Biochemist: What is the target, and where does the binder sit?

Structural biologist: It is a CopY family transcriptional regulator from Eubacteriales, possibly just one domain. A 94-residue minibinder lies against a largely helical site, where leucines and aromatics are bordered by charged side chains. All structures and binding outcomes here are computational predictions, and none has been measured.

Biochemist: The target sequence is: MGNNDNIKRLPDAELEIMKELWAAGEPLTRPQLEQRLARKSWTSTTLLALLARLESKGFVSRQKQGKGYLYAAAVTRQEYLPVESRSALGRMFGGSARNLVAALAETHALSDTDIDELAAYLEQLRRKG

The starting binder is: SEEERLEREAKRLLVRMAVVLFQIMEIVADQVANPGASLEEFERRFLEKAEELKRMMAEFKRRFPNSPPGILNPGSQVEDIFRELDRLYKFIFS

Predicted structure:
């Protein structure tokens, strides 16, 4: 449960495939994946390339079944969620939240006490995450 | 004056949006710190607050289309932060 630190954030295209595998809750064939991802207008070559990338990253496993393959998520949605959560927090703490507090202080929208409380709250959140 | 009143109202809404944003950040930080906690409860809390922030941002744009004078564009900074949350929002919602 605590070994998710090795899971890396996925590019958007690869994440779309993972979302379909998680939503299905069962292994899917390539045609089933193609159907679920029809809105993306990806060629079969593009989908296979993305699946190969996901397999190499350990996100997808495949098993031979008959003439084709079944594709399954090897990383659960619950295991991946902290990756997106940490990334979002890291980017927000990377400057945007501090810039917002600074902008509020510069406009005198808050008293000095309110600014101090917000800054302390932000620092508390940074240490938690 | 009317301009001063509008400026005070815009600043008040920006403060409220910042508070809600920090509450969202706390919800996300709690999930990171407690990965075994209920996923459903986390998602419900996150979506509720994210929707509240979206409504406030829409209100701000509607009521104050010309951001008040300031050193930075506070509305733009809230939008930048919300964009970082938007990827997580779409991940959870989908």
């Amino acid at each position: 449960m605590g070994n998710n630190d090795n899971i890396k954030r996925l590019p958007d295209a690869e994440l779309e495939i993972m979302k379909e595998l998680w939503a299905a809750g069962e292994p899917l064939t390539r045609p089933q994946l193609e159907q679920r991802l029809a809105r993306k207008s990806w060629t079969s070559t593009t989908l296979l390339a993305l699946l190969a990338r996901l397999e190499s990253k350990g996100f997808v496993s495949r098993q031979k079944q008959g003439k084709g393959y079944l594709y399954a998520a090897a990383v659960t949605r619950q295991e991946y969620l902290p990756v997106e959560s940490r990334s979002a927090l890291g980017r927000m703490f990377g400057g945007s939240a501090r810039n917002l507090v600074a902008a509020l202080a510069e406009t005198h929208a808050l008293s000095d006490t309110d600014i101090d409380e917000l800054a302390a709250y932000l620092e508390q959140l940074r240490r938690k995450g | 004056s009317e301009e001063e009143r509008l400026e005070r109202e815009a600043k008040r809404l920006l403060v409220r949006m910042a508070v809600v944003l920090f509450q969202i950040m706390e919800i996300v930080a709690d999930q990171v710190a407690n990965p075994g906690a209920s996923l459903e409860e986390f998602e419900r809390r996150f979506l509720e607050k994210a929707e509240e922030l979206k409504r406030m941002m829409a209100e701000f744009k509607r009521r104050f289309p010309n951001s008040p004078p300031g050193i930075l564009n506070p509305g733009s900074q809230v939008e930048d932060i919300f964009r970082e949350l938007d990827r997580l929002y779409k991940f959870i919602f989908s």

How does the binder fare with F22L/R87S?

Structural biologist: It ranks about level with the start, which remains the running best. In helix 1, F22 contacts the target's L118, Y121 and L122, while leucine reaches only Y121. In helix 3, serine trades R87's salt bridges to the target's D12 and E84 for a hydrogen bond to its R91. Either both changes are tolerated or they offset each other.

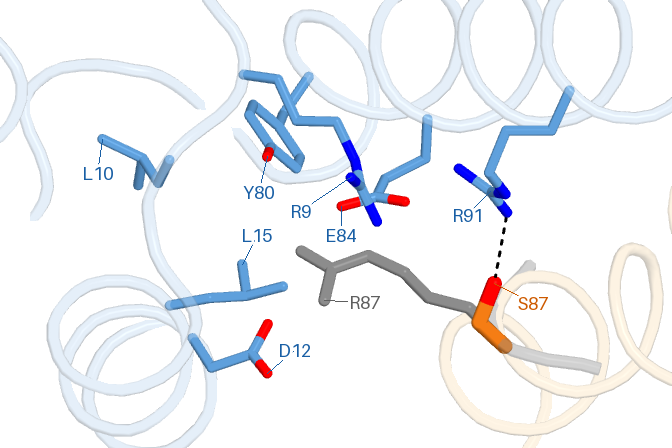
R87S near the target's D12, E84 and R91, with the old side chain gray, the new one orange and target residues blue. Throughout, dashed lines are the polar contacts of just the one model drawn; the discussion ignores those that don't recur across predictions.

Biochemist: What about A29E, in helix 1?

Structural biologist: That ranks worse. Alanine rests against the target's K128, but with glutamate the complex cannot be placed reliably. Despite that lysine, a charge may sit badly so near the target's hydrophobic L89 and F93.

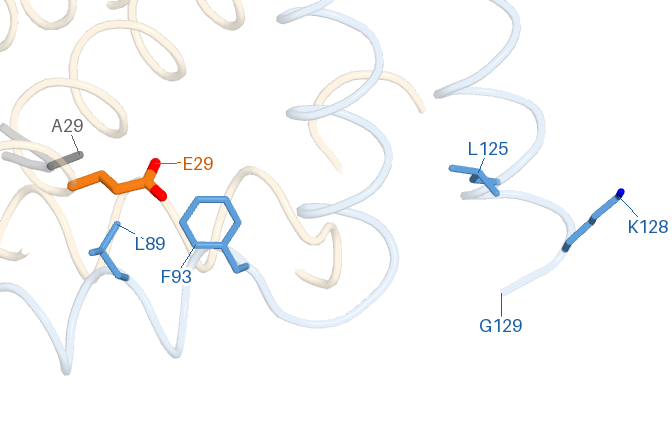
A29E with the target's L89, F93 and K128.

Biochemist: And A18Q/Q77M?

Structural biologist: The pair ranks worse, with an uncertain binding arrangement. Originally A18 in helix 1 touches the target's L100, and Q77 in helix 3 its N99. Glutamine may crowd a hydrophobic spot, but either substitution could be responsible.

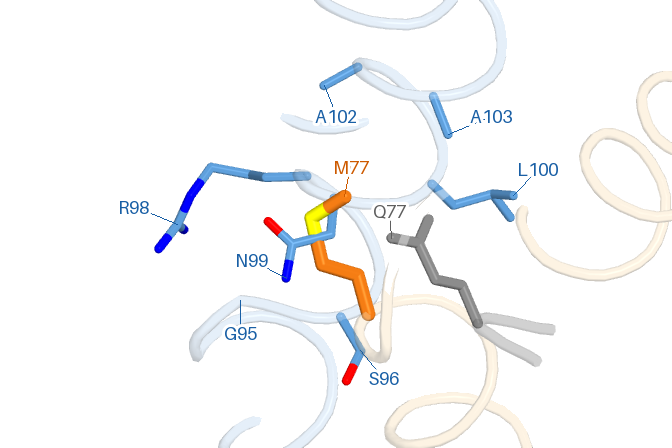
Q77M, overlaid on the earlier pose, near the target's N99 and L100.

Biochemist: Suppose A29E is combined with I92W?

Structural biologist: This design also ranks worse and gives no dependable pose. I92, in helix 3, had hydrogen-bonded to the target's R77 through its backbone. Since A29E is unfavorable alone, tryptophan's effect is unclear.

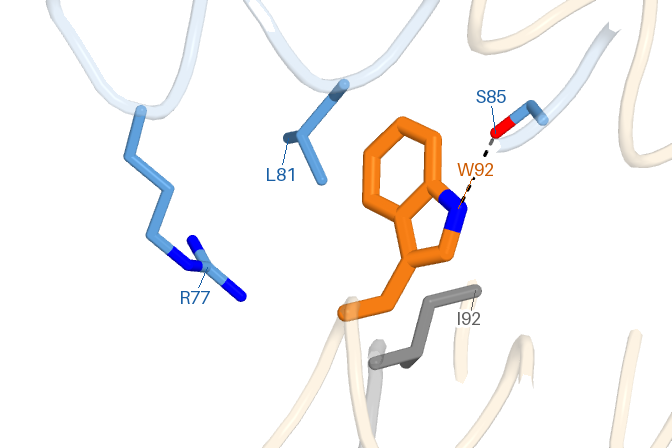
I92W beside the target's R77, L81 and S85.

Biochemist: How does E26W/L39Y do?

Structural biologist: Worse than the running best. E26 in helix 1 hydrogen-bonds to the target's Y121, and L39 in helix 2 touches its L81. The larger aromatics may not fit, though the model is too uncertain to tell.

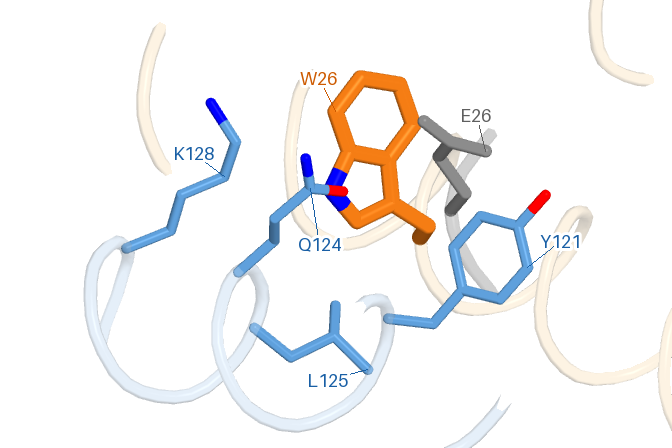
E26W with the target's Y121, L125 and K128.

Biochemist: What does Q23W do in helix 1?

Structural biologist: It ranks worse, leaving the binder's placement in doubt. Glutamine only grazes the target's Y121, so tryptophan's bulk is a likelier cause than any lost contact.

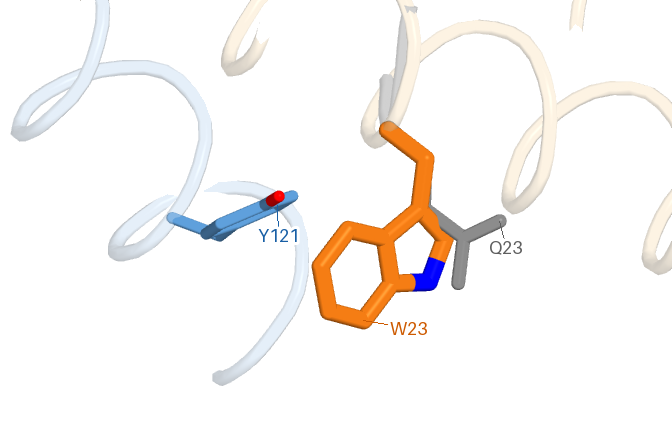
Q23W, overlaid on the earlier pose, beside the target's Y121.

Biochemist: And L85Q, in helix 3?

Structural biologist: The ranking hardly moves. Leucine leans on the target's M92, which glutamine just brushes, while the binder's S94 gains a hydrogen bond to the target's K19. That leucine seems dispensable, and the start remains the running best.

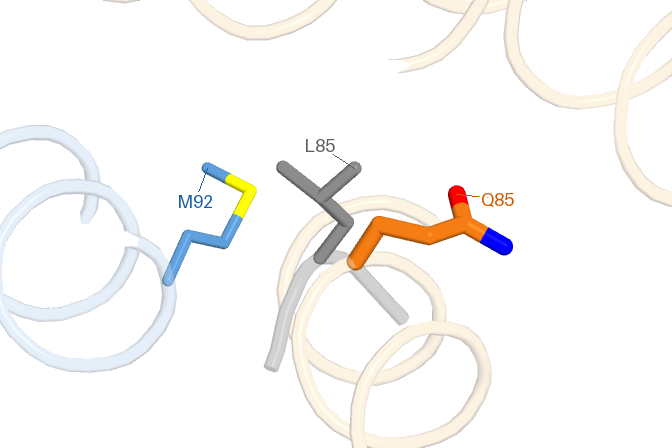
L85Q next to the target's M92.

Biochemist: What happens with the binder's F93M?

Structural biologist: It ranks far better and becomes the running best. Neither side chain at this helix 3 position steadily touches the target. Elsewhere, the binder's A29 and L88 gain contacts with the target's F93 and L89 respectively, while V28, V32 and L39 lose some. Methionine may let the helices settle differently, but the contacts do not clearly explain the gain.

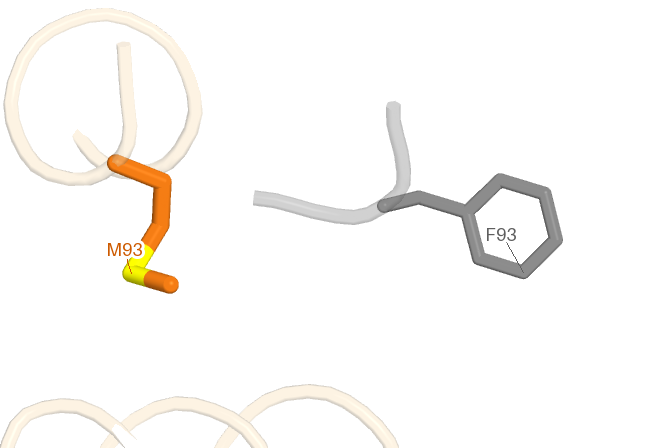
F93M, with the old binder overlaid on the new pose and no target residue close enough to draw.

Biochemist: With F93M carried forward, what about the binder's E84Y?

Structural biologist: That ranks far worse. In helix 3, glutamate forms a salt bridge with the target's R91 and touches its M92. Tyrosine keeps only the M92 contact, so lost charge or added bulk could be the cost.

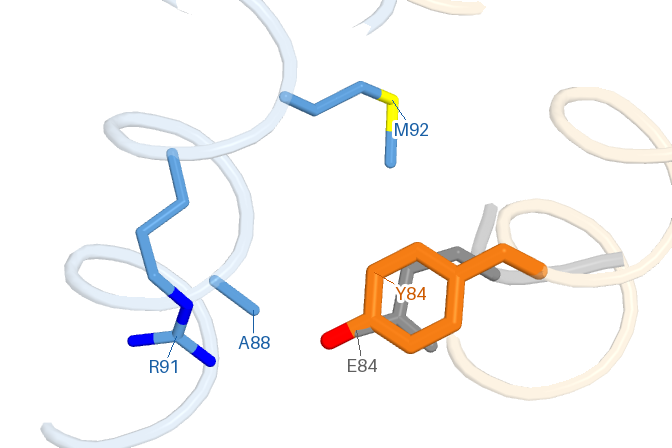
E84Y with the target's A88, R91 and M92.

Biochemist: How about A18V/I81K?

Structural biologist: Far worse, and without a trustworthy pose. A18 had lightly touched the target's L100, L104 and L118, while I81 in helix 3 lay against its S96 and L100. Burying lysine there is plausibly costly, though valine could also crowd the interface.

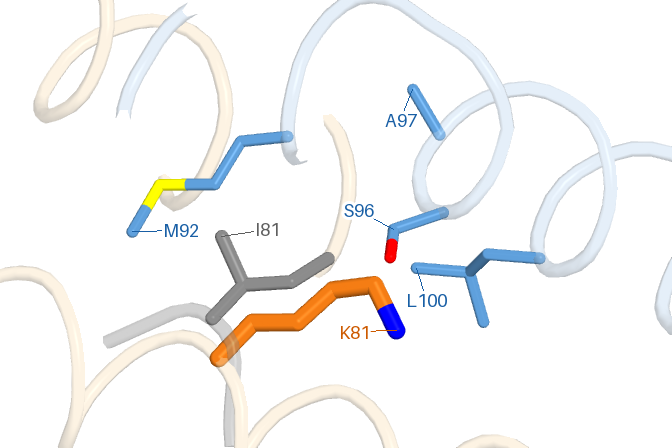
I81K among the target's M92, S96, A97 and L100.

Biochemist: And V15A/E26M, both in helix 1?

Structural biologist: Together they rank worse. Alanine keeps valine's contact with the target's L110. Methionine lies along the target's Y121, Q124 and L125, but cannot make glutamate's hydrogen bond to Y121 or salt bridge to K128. Those polar links may matter, although neither substitution is isolated.

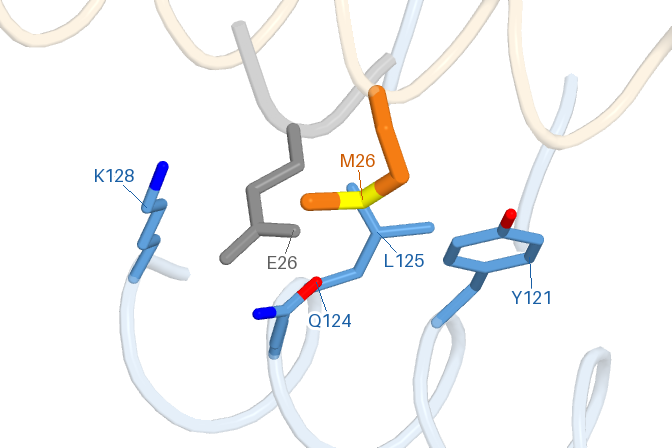
E26M with the target's Y121, Q124, L125 and K128.

Biochemist: Where does P74I/R87S land?

Structural biologist: Roughly level, so neither is kept. In helix 3, isoleucine touches the target's A103 and L104 as proline did. Serine gives up the salt bridge to the target's E84, but also removes a positive charge near its R91, which may compensate.

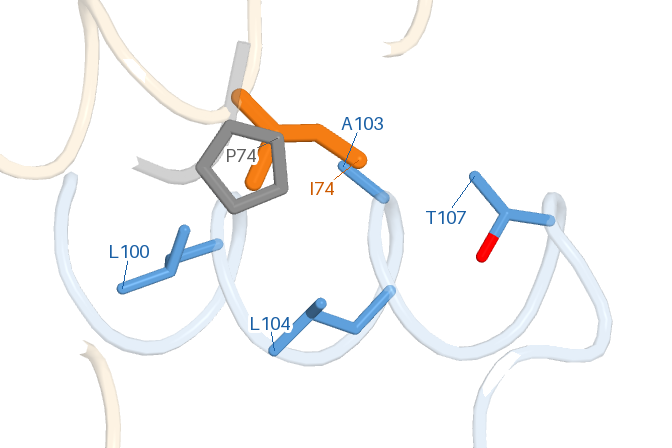
P74I near the target's A103, L104 and T107.

Biochemist: What about L88A, in helix 3?

Structural biologist: The design ranks far worse. Leucine nestles against the target's S85, A88 and L89, whereas alanine scarcely reaches its E84. Shortening the side chain probably leaves a hydrophobic gap.

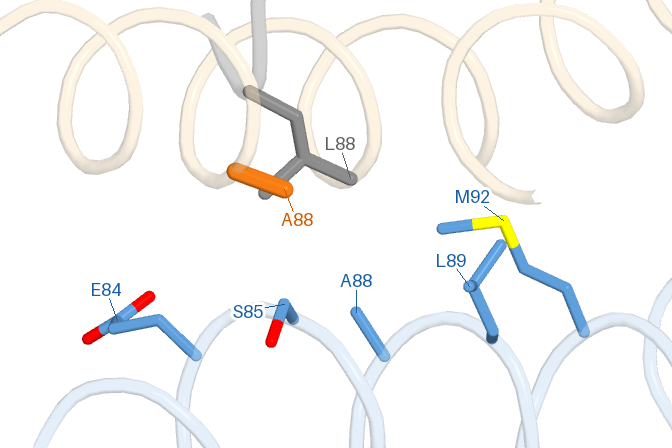
L88A with the target's E84, S85, A88 and L89.

Biochemist: And P74N/F91L?

Structural biologist: These rank far worse, and the binder shifts. Asparagine loses proline's contacts with the target's A103 and L104. In helix 3, leucine still meets the target's L81 and E84 but misses the aromatic W22 and Y80 that phenylalanine reached. Either loss could contribute.

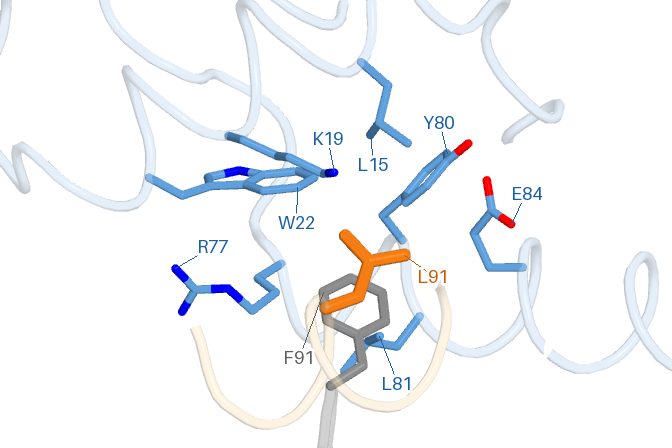
F91L near the target's W22, Y80, L81 and E84.

Biochemist: How does F22Y/R87Q compare?

Structural biologist: It ranks far worse. Tyrosine leaves the target's V101, L118 and Y121 for its F93 and L125, and glutamine makes no lasting contact. Since designs with R87S hold level, I suspect tyrosine's hydroxyl in this hydrophobic pocket, though that remains an inference.

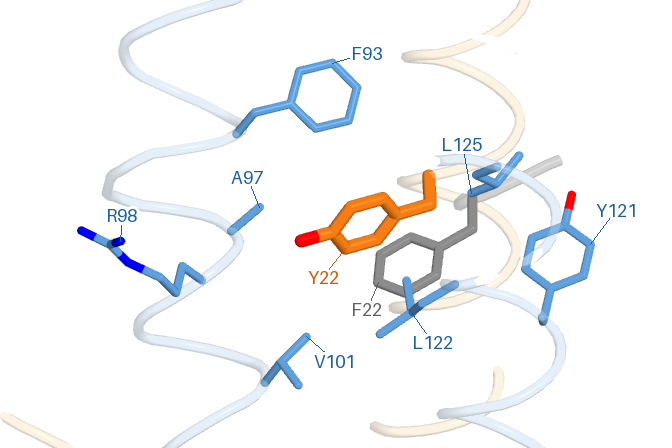
F22Y among the target's F93, V101, Y121 and L125.

Biochemist: What does R87K do?

Structural biologist: It ranks about the same and is not kept. Lysine loses arginine's salt bridge to the target's E84 and finds no stable partner, suggesting that this position contributes little overall.

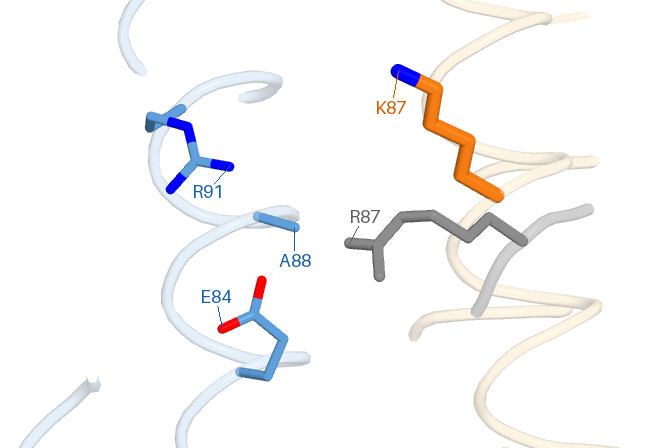
R87K with the target's E84, A88 and R91.

Biochemist: And K11F/Q23M, in helix 1?

Structural biologist: That combination ranks far worse. Phenylalanine still touches the target's T107 and A109 but cannot donate lysine's hydrogen bond to the T107 backbone. Methionine has less contact with the target's Y121 than glutamine now does. Both changes may count.

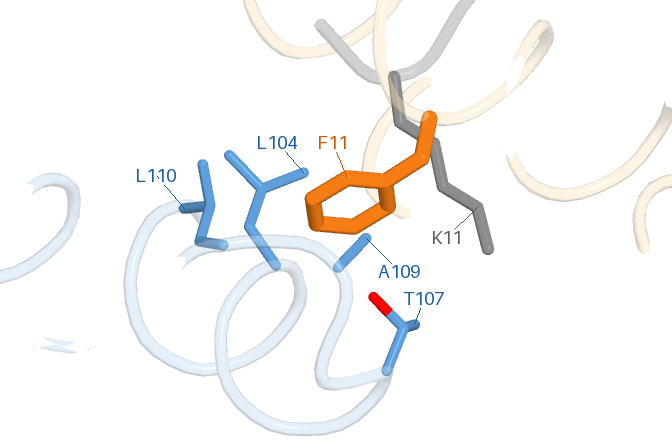
K11F beside the target's T107, A109 and L110.

Biochemist: What about A29V/I81L?

Structural biologist: It ranks better and becomes the running best. Alanine touched only the target's F93, while valine also reaches its L89 and K128. Leucine at 81 keeps the target's S96 and exchanges L100 for M92 and A97. Fuller hydrophobic packing probably helps, but the credit cannot be divided.

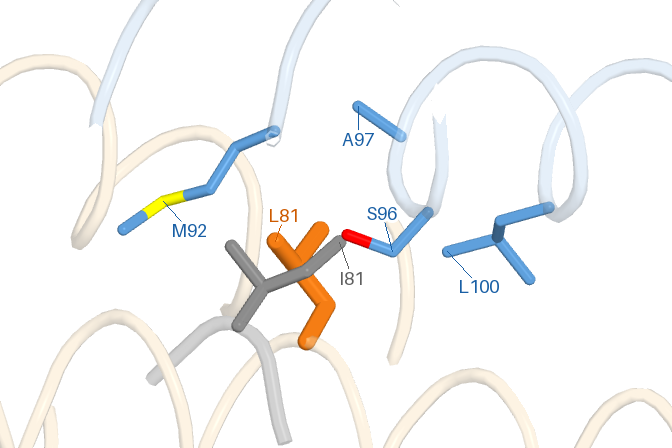
I81L among the target's M92, S96, A97 and L100.

Biochemist: Which design is best overall?

Structural biologist: The one carrying A29V/I81L/F93M, which ranks far better than the start and has a confidently predicted interface.

Its sequence is: SEEERLEREAKRLLVRMAVVLFQIMEIVVDQVANPGASLEEFERRFLEKAEELKRMMAEFKRRFPNSPPGILNPGSQVEDLFRELDRLYKFIMS

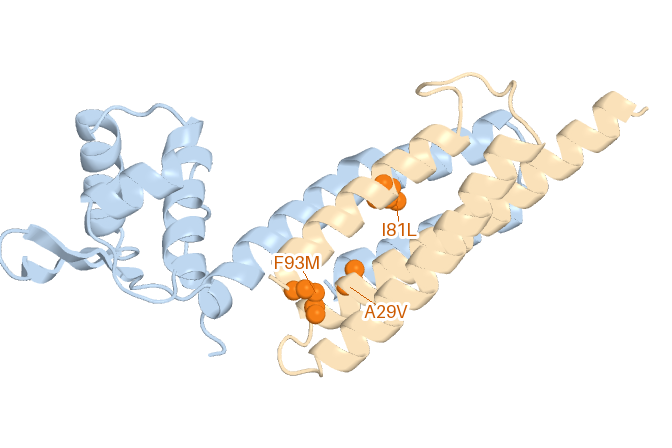
The final complex, with the target pale blue, the binder pale orange and side chains differing from the start as orange spheres.

Biochemist: So what does this target want from a binder?

Structural biologist: The predictions favor well-fitted hydrophobic side chains along binder helices 1 and 3. F22 and M25 cover the target's hydrophobic surface, V29 meets its L89 and F93, and the binder's L81 meets the target's M92 and A97. L88 appears to need its bulk, F91 supplies a ring against the target's Y80, and methionine is favored at binder position 93 despite making no direct contact.

Around that core, the favored designs keep K11 bonded to the target's T107 backbone, and E26 and D30 paired with its K128. The binder's E84 stays too, though it now hydrogen-bonds to the target's S96, so its earlier salt bridge may be optional. Binder positions 85 and 87 look tolerant.

The predictions argue most directly against glutamate at binder position 29, tryptophan at 23, tyrosine at 84 and alanine at 88. Lysine at 81, tyrosine at 22, asparagine at 74 and larger residues at 18 also look unfavorable, but that evidence comes only from paired substitutions.